# Designing a minibinder against an Escherichia coli replication protein

A tyrosine near the end of a helix marks the binding site on this Escherichia coli replication protein, offering both an aromatic face and a hydroxyl group. The same helix presents a nonpolar strip of leucine, phenylalanine and methionine, with an arginine alongside.

Target sequence: AVMLAGLTQHQLLVFLAVMRKTYGFNKRLDWVSNEQLSELTGILPHKCSAANSVLAKRGILIQRGRNIGINNVVSEWST

Starting minibinder, 89 residues: MKEKKDSESNIIVIVLAILAIPIIIDESKDKGSKDTEDEIEELLKEARKEIKSFKKRAKSKREKKIAKLALDVIDTFIDIIKKIKKKKK

Co-folded model of the target and the binder:
Amino acid sequence: AVMLAGLTQHQLLVFLAVMRKTYGFNKRLDWVSNEQLSELTGILPHKCSAANSVLAKRGILIQRGRNIGINNVVSEWST
Amino acid sequence: MKEKKDSESNIIVIVLAILAIPIIIDESKDKGSKDTEDEIEELLKEARKEIKSFKKRAKSKREKKIAKLALDVIDTFIDIIKKIKKKKK
């Protein structure tokens, strides 16, 4: 919880949407489009993409090509 | 102005707390105890109750969408924690 405190509302909502698309389908990583994130969050696809980039830079998301998911090594998350 | 901002912030904080706990459990699954998993399940159920209450009060499409997303994630993690508890008996 503390490690998430430095994120904006949009970044937090996109984080939740990624969790829904991965853990919600029993997958650690999955291909998730910005349009799918937009539909879940109500945030424009371009802003979802920007939020993904910030989350990845902070080590919260793992990106492997077009697949994304949550980094479950919480000690790697930065603020 | 402040009331609306506080309401959205409260929901997001609750969702963050809910989502962080299962991630911590997943990372610590070899170290998890029965009492910890019971506490996390209880927290998830409390958060679900709060978000359902928020959804009933929600007047905007955005608030309802946020509440739906949060409830879906909570239900997913409640199922996950139940599976972990089942394996440990």
């Amino acid at each position: 919880a503390v490690m998430l405190a430095g994120l904006t509302q949009h970044q937090l909502l996109v984080f939740l949407a990624v969790m829904r698309k991965t853990y919600g389908f029993n997958k650690r990583l999955d291909w998730v489009s910005n349009e799918q994130l937009s539909e879940l969050t109500g945030i424009l696809p371009h802003k979802c993409s920007a939020a993904n980039s910030v989350l990845a830079k902070r080590g919260i998301l793992i990106q492997r090509g077009r697949n994304i998911g949550i980094n479950n090594v919480v000690s790697e998350w930065s603020t | 102005m402040k009331e609306k901002k506080d309401s959205e912030s409260n929901i997001i904080v609750i969702v963050l707390a809910i989502l962080a706990i299962p991630i911590i459990i997943d990372e610590s699954k070899d170290k998890g105890s029965k009492d910890t998993e019971d506490e996390i399940e209880e927290l998830l159920k409390e958060a679900r109750k709060e978000i359902k209450s928020f959804k009933k009060r929600a007047k905007s499409k955005r608030e309802k969408k946020i509440a739906k997303l949060a409830l879906d994630v909570i239900d997913t993690f409640i199922d996950i924690i139940k599976k972990i508890k089942k394996k440990k008996k």

The binder meets the site with two helices. From helix 1, Val15, Leu16, Leu19 and Ile23 cover target residues including Leu4, Leu12, Phe15 and Met19. Helix 3 runs from the target's Gln9 to that tyrosine, Tyr23. All structures here, and every rise or fall in binding, are computed predictions that have not been checked by measurement. Each mutant carries swaps in the binder and is built from, and compared with, the current lead, meaning the best design so far.

Mutant 1. R62M+K65R changes helix 3, where Arg62 hydrogen-bonds to target Gln9 and Lys65 to the backbone of target Glu39. The mutant scores above the starting design and becomes the current lead. The binder shifts, laying Met62 against target Gln9, His10 and Leu13, and Arg65 against target Gly42. Methionine's flexible, nonpolar chain plausibly suits Leu13, though either swap could be responsible.

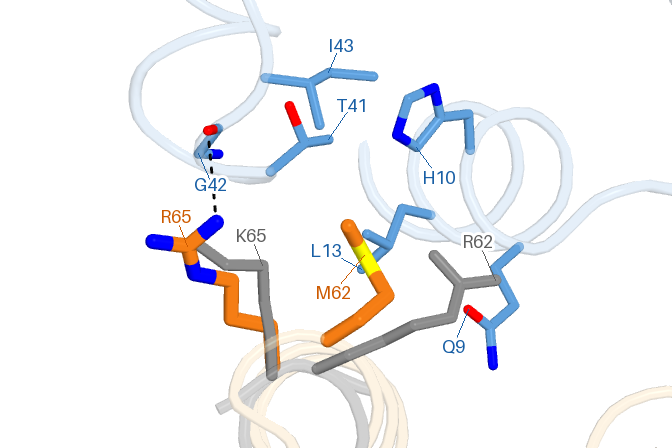
R62M+K65R near target Gln9, His10, Leu13 and Gly42, with the old binder laid onto the new pose, old side chains gray, new ones orange and target residues blue. Here and below, any dashes link polar atoms that lie close in one sampled model; the text follows the consensus of the predictions, so the two can differ.

Mutant 2. L16E+P22L+T36G replaces a leucine touching target Leu4, a proline against target Met19 and Tyr23, and a loop threonine with no lasting target contact. Predicted affinity rises sharply, and all three swaps are kept. Glu16 still touches Leu4 and now hydrogen-bonds to the target backbone at Met3 and Leu4, while Leu22 retains the proline's partners. A carboxylate suits a loop's exposed backbone NH groups, and removing proline may steady helix 1, but the contributions cannot be separated.

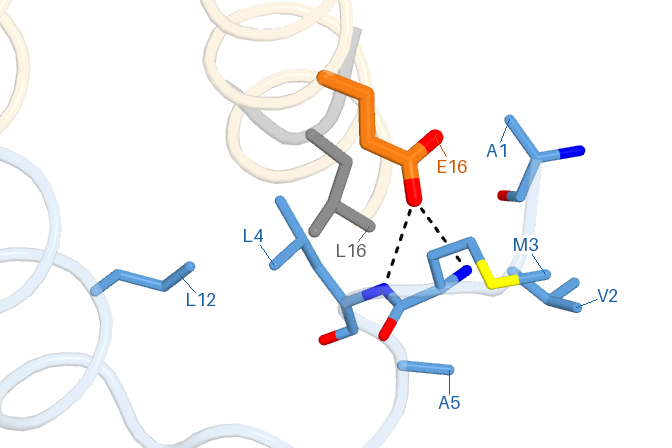
L16E beside target Val2, Met3, Leu4 and Leu12.

Mutant 3. I18M+L69R alters Ile18, which rests on target Met19, and Leu69, which sits among target Leu13, Leu16 and Ala17. This mutant scores far below the current lead, and no reliable binding arrangement emerges. With no new contacts to inspect, one reasonable inference is that the nonpolar patch cannot accommodate arginine's length and charge.

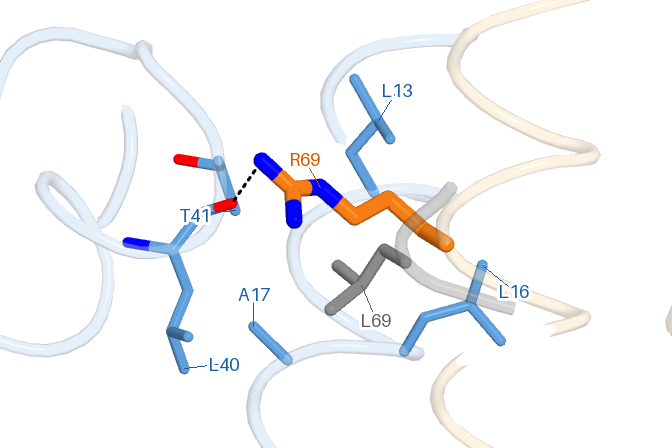
L69R with target Leu13, Leu16, Ala17 and Leu40.

Mutant 4. In I12L+R65L+L69Y, the outgoing Ile12 grazes target Leu4, Arg65 leans on target Leu13, and Leu69 occupies the patch just described. The result is expected to be a much weaker binder and is set aside. Again the binder cannot be placed with confidence. Tyrosine may be too bulky at position 69, although the other swaps could share the cost.

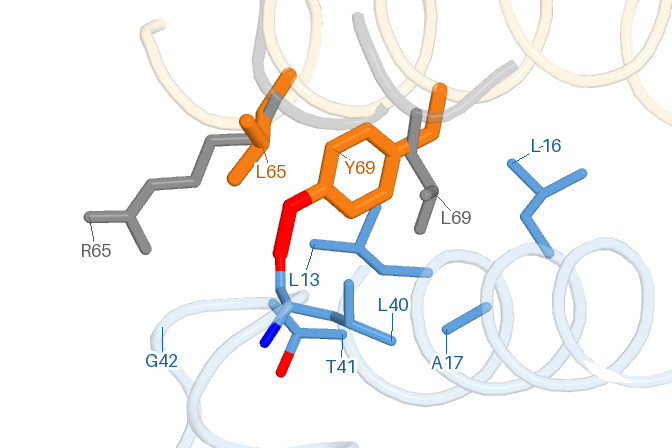
L69Y and R65L with target Leu13, Leu16, Ala17 and Thr41.

Mutant 5. E16Y+K29F puts aromatic rings in place of Glu16, bonded to the backbone of target Met3 and Leu4, and Lys29, bonded to target Asn26 near the like charge of target Arg28. The modelled interaction gets much weaker, so the current lead stands. In a shifted pose, Tyr16 touches target Leu4 and Leu12, and Phe29 only brushes Arg28. Losing hydrogen bonds at both positions probably outweighs any relief from charge repulsion.

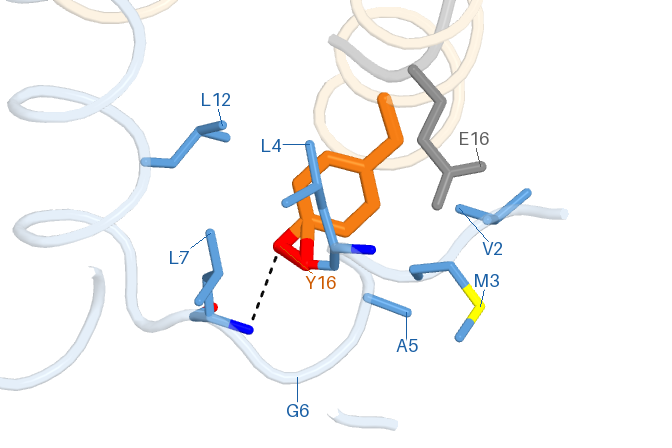
E16Y near target Met3, Leu4 and Leu12.

Mutant 6. V15L+M62I+F77A changes three nonpolar residues. Val15 nestles among target Leu4, Leu12, Phe15 and Leu16, Met62 spans target Gln9, His10 and Leu13, and Phe77 meets target Met19 and Tyr23. Predicted affinity falls steeply, and the swaps are dropped. Of those partners, Leu15 keeps Leu12 and Leu16, Ile62 keeps Gln9, and Ala77 keeps none. All the replacements are still nonpolar, which suggests that shape and reach matter too.

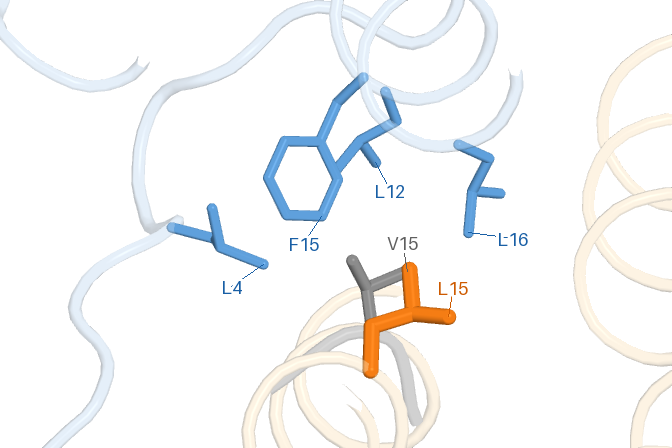
V15L among target Leu4, Leu12, Phe15 and Leu16.

Mutant 7. E16Y+A70L+V73W enlarges the backbone-bonding Glu16, an alanine just reaching target Leu16, and a valine against target Met19 and Arg20. It scores far below the current lead, with no dependable model of the complex. Loss of the glutamate's hydrogen bonds and crowding beneath helix 3 are both plausible causes.

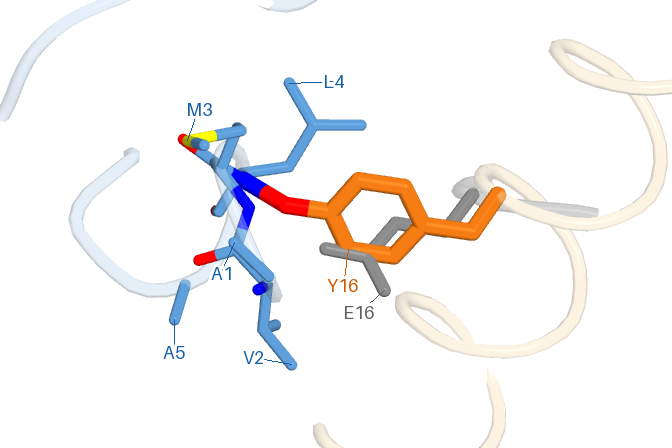
E16Y with the target segment from Ala1 to Ala5.

Mutant 8. D72Q+V73Q acts around target Arg20, which forms a salt bridge with binder Asp72 and, together with target Met19, contacts binder Val73. The modelled interaction becomes far weaker, and neither swap is kept. Both glutamines still touch Arg20, and Gln73 reaches Met19, but the salt bridge is gone. That loss may contribute, as may the cost of partly burying a polar amide where valine sat.

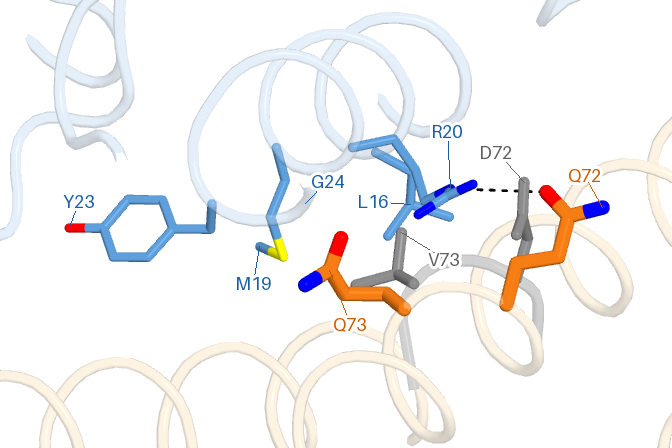
V73Q and D72Q beside target Leu16, Met19, Arg20 and Tyr23.

Mutant 9. T76V exchanges a hydroxyl for a methyl group on a residue lying against target Arg20 and Gly24. Predicted affinity rises, and this mutant becomes the current lead. Val76 holds both contacts and adds target Tyr23. Because the swap comes alone, it earns the credit, probably by presenting a fully nonpolar surface of similar shape to the ring. Binder Asp72 loses its salt bridge here too, so that bridge appears dispensable and is a less likely explanation for mutant 8.

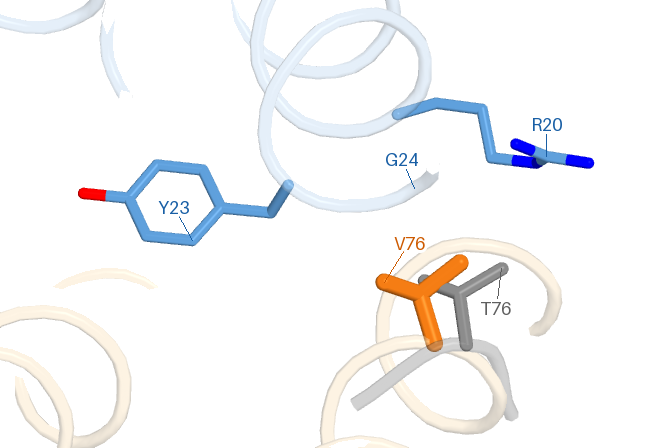
T76V beside target Arg20, Tyr23 and Gly24.

Mutant 10. L69Y+F77L replaces the leucine on target Leu13, Leu16 and Ala17 and the phenylalanine on target Tyr23. The mutant is expected to bind much more weakly and is discarded. Tyr69 gives up Ala17 and reaches target Leu40, hydrogen-bonding to its backbone, while Leu77 still touches Tyr23. An added hydrogen bond is thus no guarantee of improvement. A poorer fit at 69, or the missing ring at 77, may cost more than the bond returns.

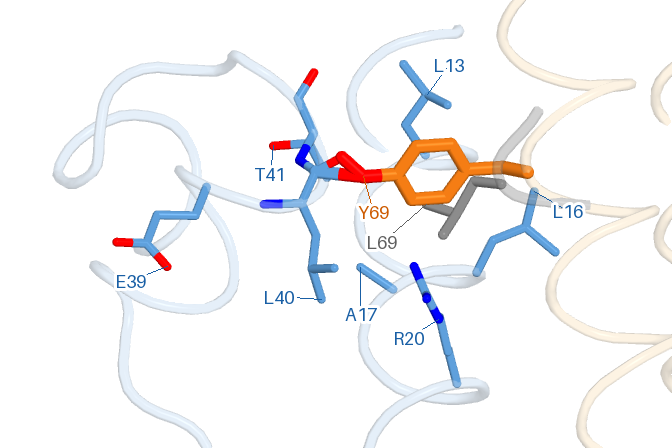
L69Y among target Leu13, Leu16, Ala17 and Leu40.

Mutant 11. I23M+E63T+R65W changes Ile23, in slight contact with target Asn72 and Val74, Glu63, which skims target Gln9, and Arg65, on target Leu13. It scores far below the current lead. Met23 settles closer to its partners, Thr63 remains marginal, and Trp65 spreads over target Leu13, Leu40, Thr41 and Gly42. These gains do not explain the result, though contacts lost by binder Ile18, Leu22 and Asp26 hint that helix 1 sits less well.

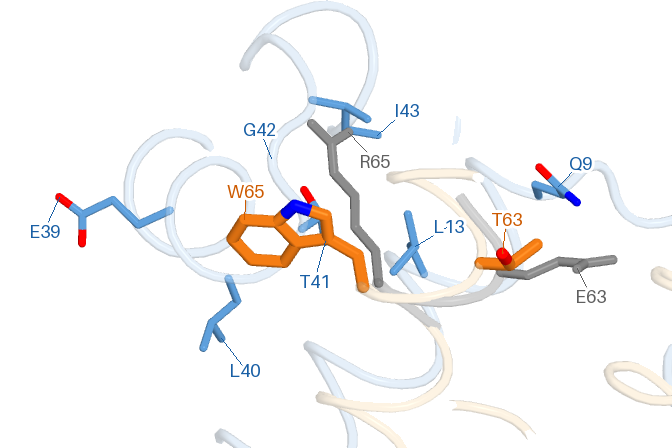
R65W and E63T near target Gln9, Leu13, Leu40 and Thr41.

Mutant 12. V15A+R65V shortens the valine among target Leu4, Leu12, Phe15 and Leu16, and the arginine on target Leu13. Predicted affinity falls, leaving the current lead in place. Ala15 only grazes Leu4 and Leu12, whereas Val65 keeps Leu13 and adds target Thr41. An underfilled hollow around position 15 seems the likelier cause, although neither swap is tested alone.

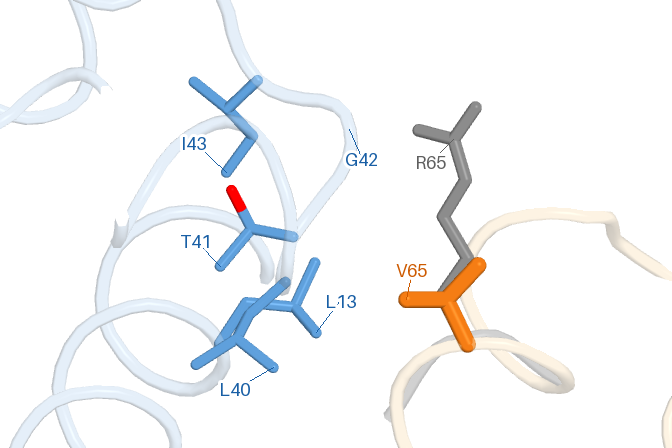
R65V near target Leu13, Thr41 and Gly42.

Mutant 13. E16M+D30H+R65E replaces Glu16, bonded to the backbone of target Leu4, Asp30, salt-bridged to target Arg28, and Arg65, against target Leu13. The modelled interaction weakens greatly, and nothing is carried forward. Met16 touches Leu4 without the hydrogen bond, His30 has no persistent partner, and Glu65 scarcely reaches Leu13. Each position gives something up, and the two polar links lost from helix 1 may be especially costly.

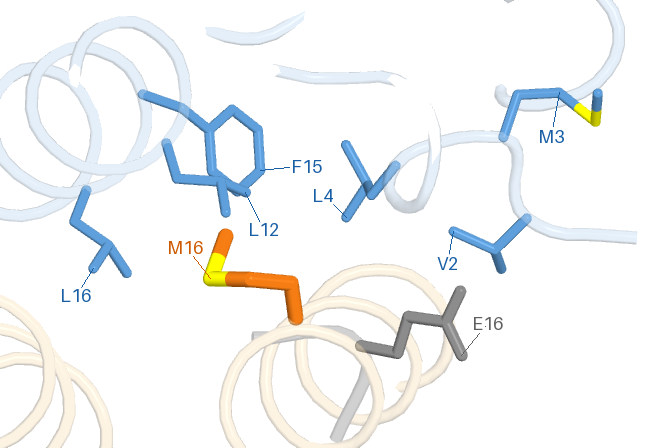
E16M near target Met3, Leu4 and Leu12.

Mutant 14. D26W+E63S+V76Y involves Asp26, which hydrogen-bonds to target Tyr23 and Asn72 and pairs with target Arg28. Glu63 skims target Gln9, and Val76 covers target Arg20, Tyr23 and Gly24. The mutant scores far below the current lead. The binder moves, leaving Trp26 with only Tyr23, Ser63 with no stable contact, and Tyr76 faintly touching Arg20 and Tyr23. The aspartate's polar network is gone, and the large rings probably push the helices out of position.

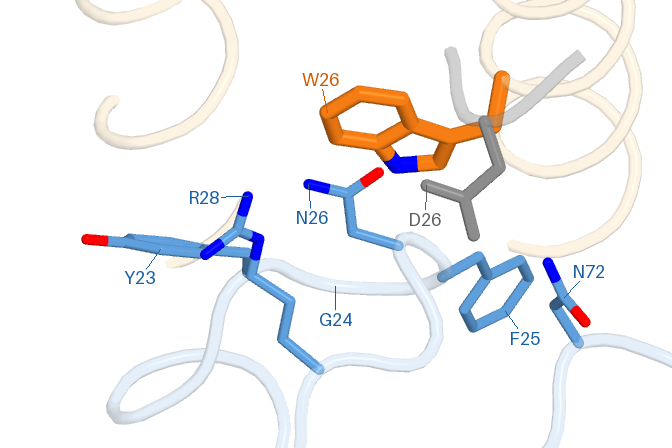
D26W near target Tyr23, Asn26, Arg28 and Asn72.

Mutant 15. A58V+E63L changes a loop alanine with no regular target contact and the glutamate skimming target Gln9. It is expected to be a stronger binder and takes over as the current lead. Val58 remains out of contact and Leu63 still only skims Gln9, while binder Ile66 picks up target Leu12. The swapped residues' own contacts do not explain the gain.

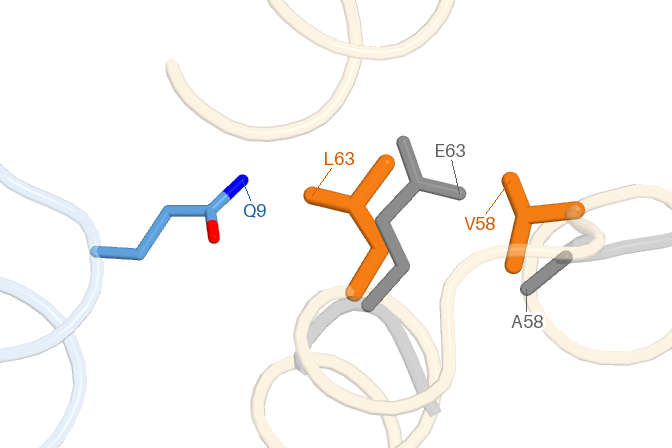
E63L and A58V with target Gln9.

Mutant 16. E16R+I66L reverses the charge of Glu16, which lies against target Ala1 and bonds to the backbone of target Met3 and Leu4, and reshapes Ile66, on target Gln9, Leu12 and Leu13. Predicted affinity falls sharply, and both swaps are dropped. Arg16 finds no steady partner, while Leu66 trades Gln9 for target Leu16. Arginine's side chain cannot accept hydrogen bonds from backbone NH groups, which likely accounts for part of the loss.

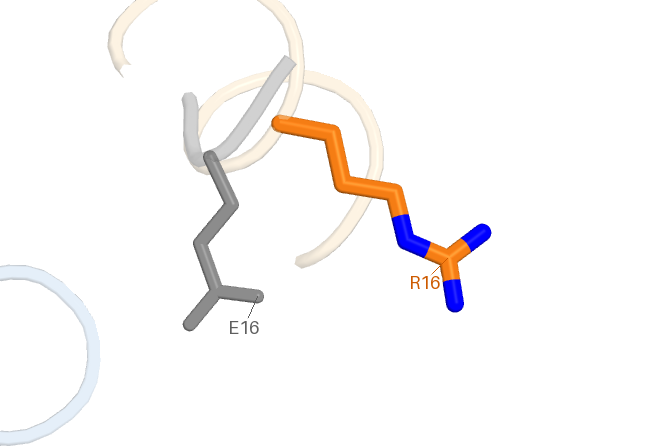
E16R with the old binder laid onto the new pose and no target residue near enough to draw.

Mutant 17. L19F+D79G replaces a leucine touching target Met3, Phe15 and Trp77, and an aspartate with no lasting target contact. It scores about level with the current lead, which is retained. Phe19 keeps those partners and adds target Met19, Ile70, Asn72 and Val74. Either the wider contact is worth little, or glycine offsets it by loosening helix 3.

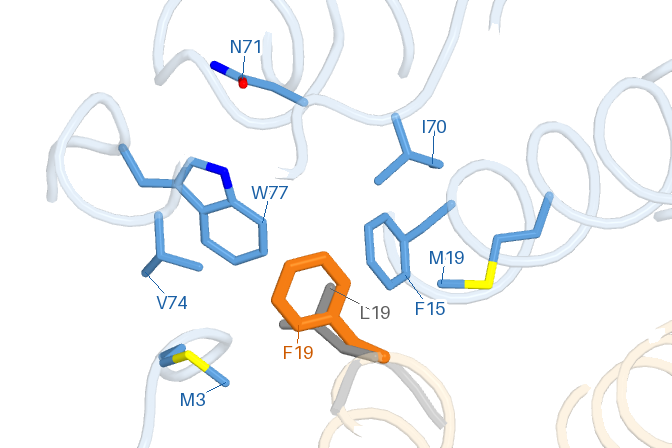
L19F among target Met3, Phe15, Met19, Ile70, Val74 and Trp77.

Mutant 18. I12L+L19F pairs the same Leu19 swap with a change to Ile12, which now rests on target Leu12. Predicted affinity is essentially unchanged, and the current lead stays. The binder's new Leu12 adds target Leu4, and Phe19 spreads much as before but leaves target Met3. Two level results with different companion swaps suggest that phenylalanine is tolerated without benefit, making glycine a less likely explanation for mutant 17.

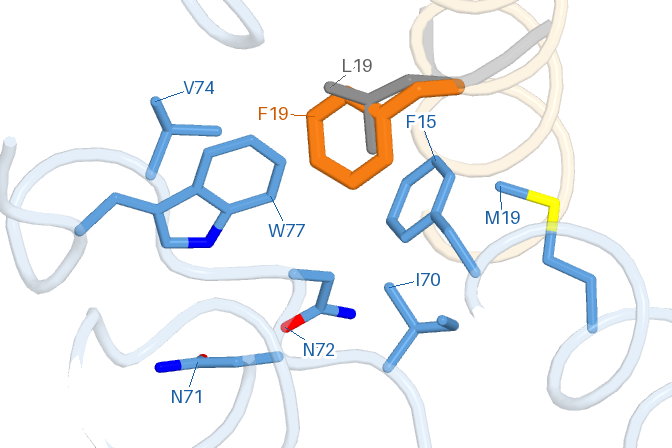
L19F among target Phe15, Met19, Ile70, Asn72, Val74 and Trp77.

The best design overall is mutant 15, which carries L16E+P22L+T36G+A58V+R62M+E63L+K65R+T76V. It scores far above the starting design, and its interface is predicted with confidence.

Final sequence: MKEKKDSESNIIVIVEAILAILIIIDESKDKGSKDGEDEIEELLKEARKEIKSFKKRVKSKMLKRIAKLALDVIDVFIDIIKKIKKKKK

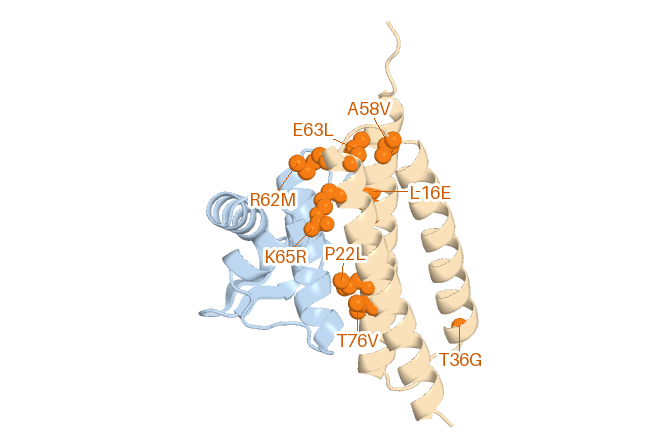
The whole final complex, with the target pale blue, the binder pale orange and side chains that differ from the start as orange spheres.

The predictions favor a binder that covers the target's nonpolar strip with closely fitted side chains and secures it with polar groups at either end. On helix 1, Val15, Ile18, Leu19 and Leu22 supply the nonpolar face, with room for phenylalanine at 19. At one end, Glu16 accepts hydrogen bonds from the backbone of target Met3 and Leu4. At the other, Asp26 and Asp30 pair with target Arg28, and Lys29 bonds to target Asn26. On helix 3, the favored arrangement places Met62, Arg65, Ile66 and Leu69 around target Leu13, compact valines at 73 and 76 beside target Arg20, and Val76, Phe77 and Ile80 against target Tyr23.

The predictions disfavor designs that give up the binder's carboxylates at 16, 26 or 30, resize Val15, replace Arg65, trim Phe77, or put bulky or polar side chains at 69, 73 or 76. Only T76V is tested alone, so the other preferences are inferences from grouped swaps. Across these mutants, keeping both helices well seated appears to matter more than enlarging the footprint of any one side chain.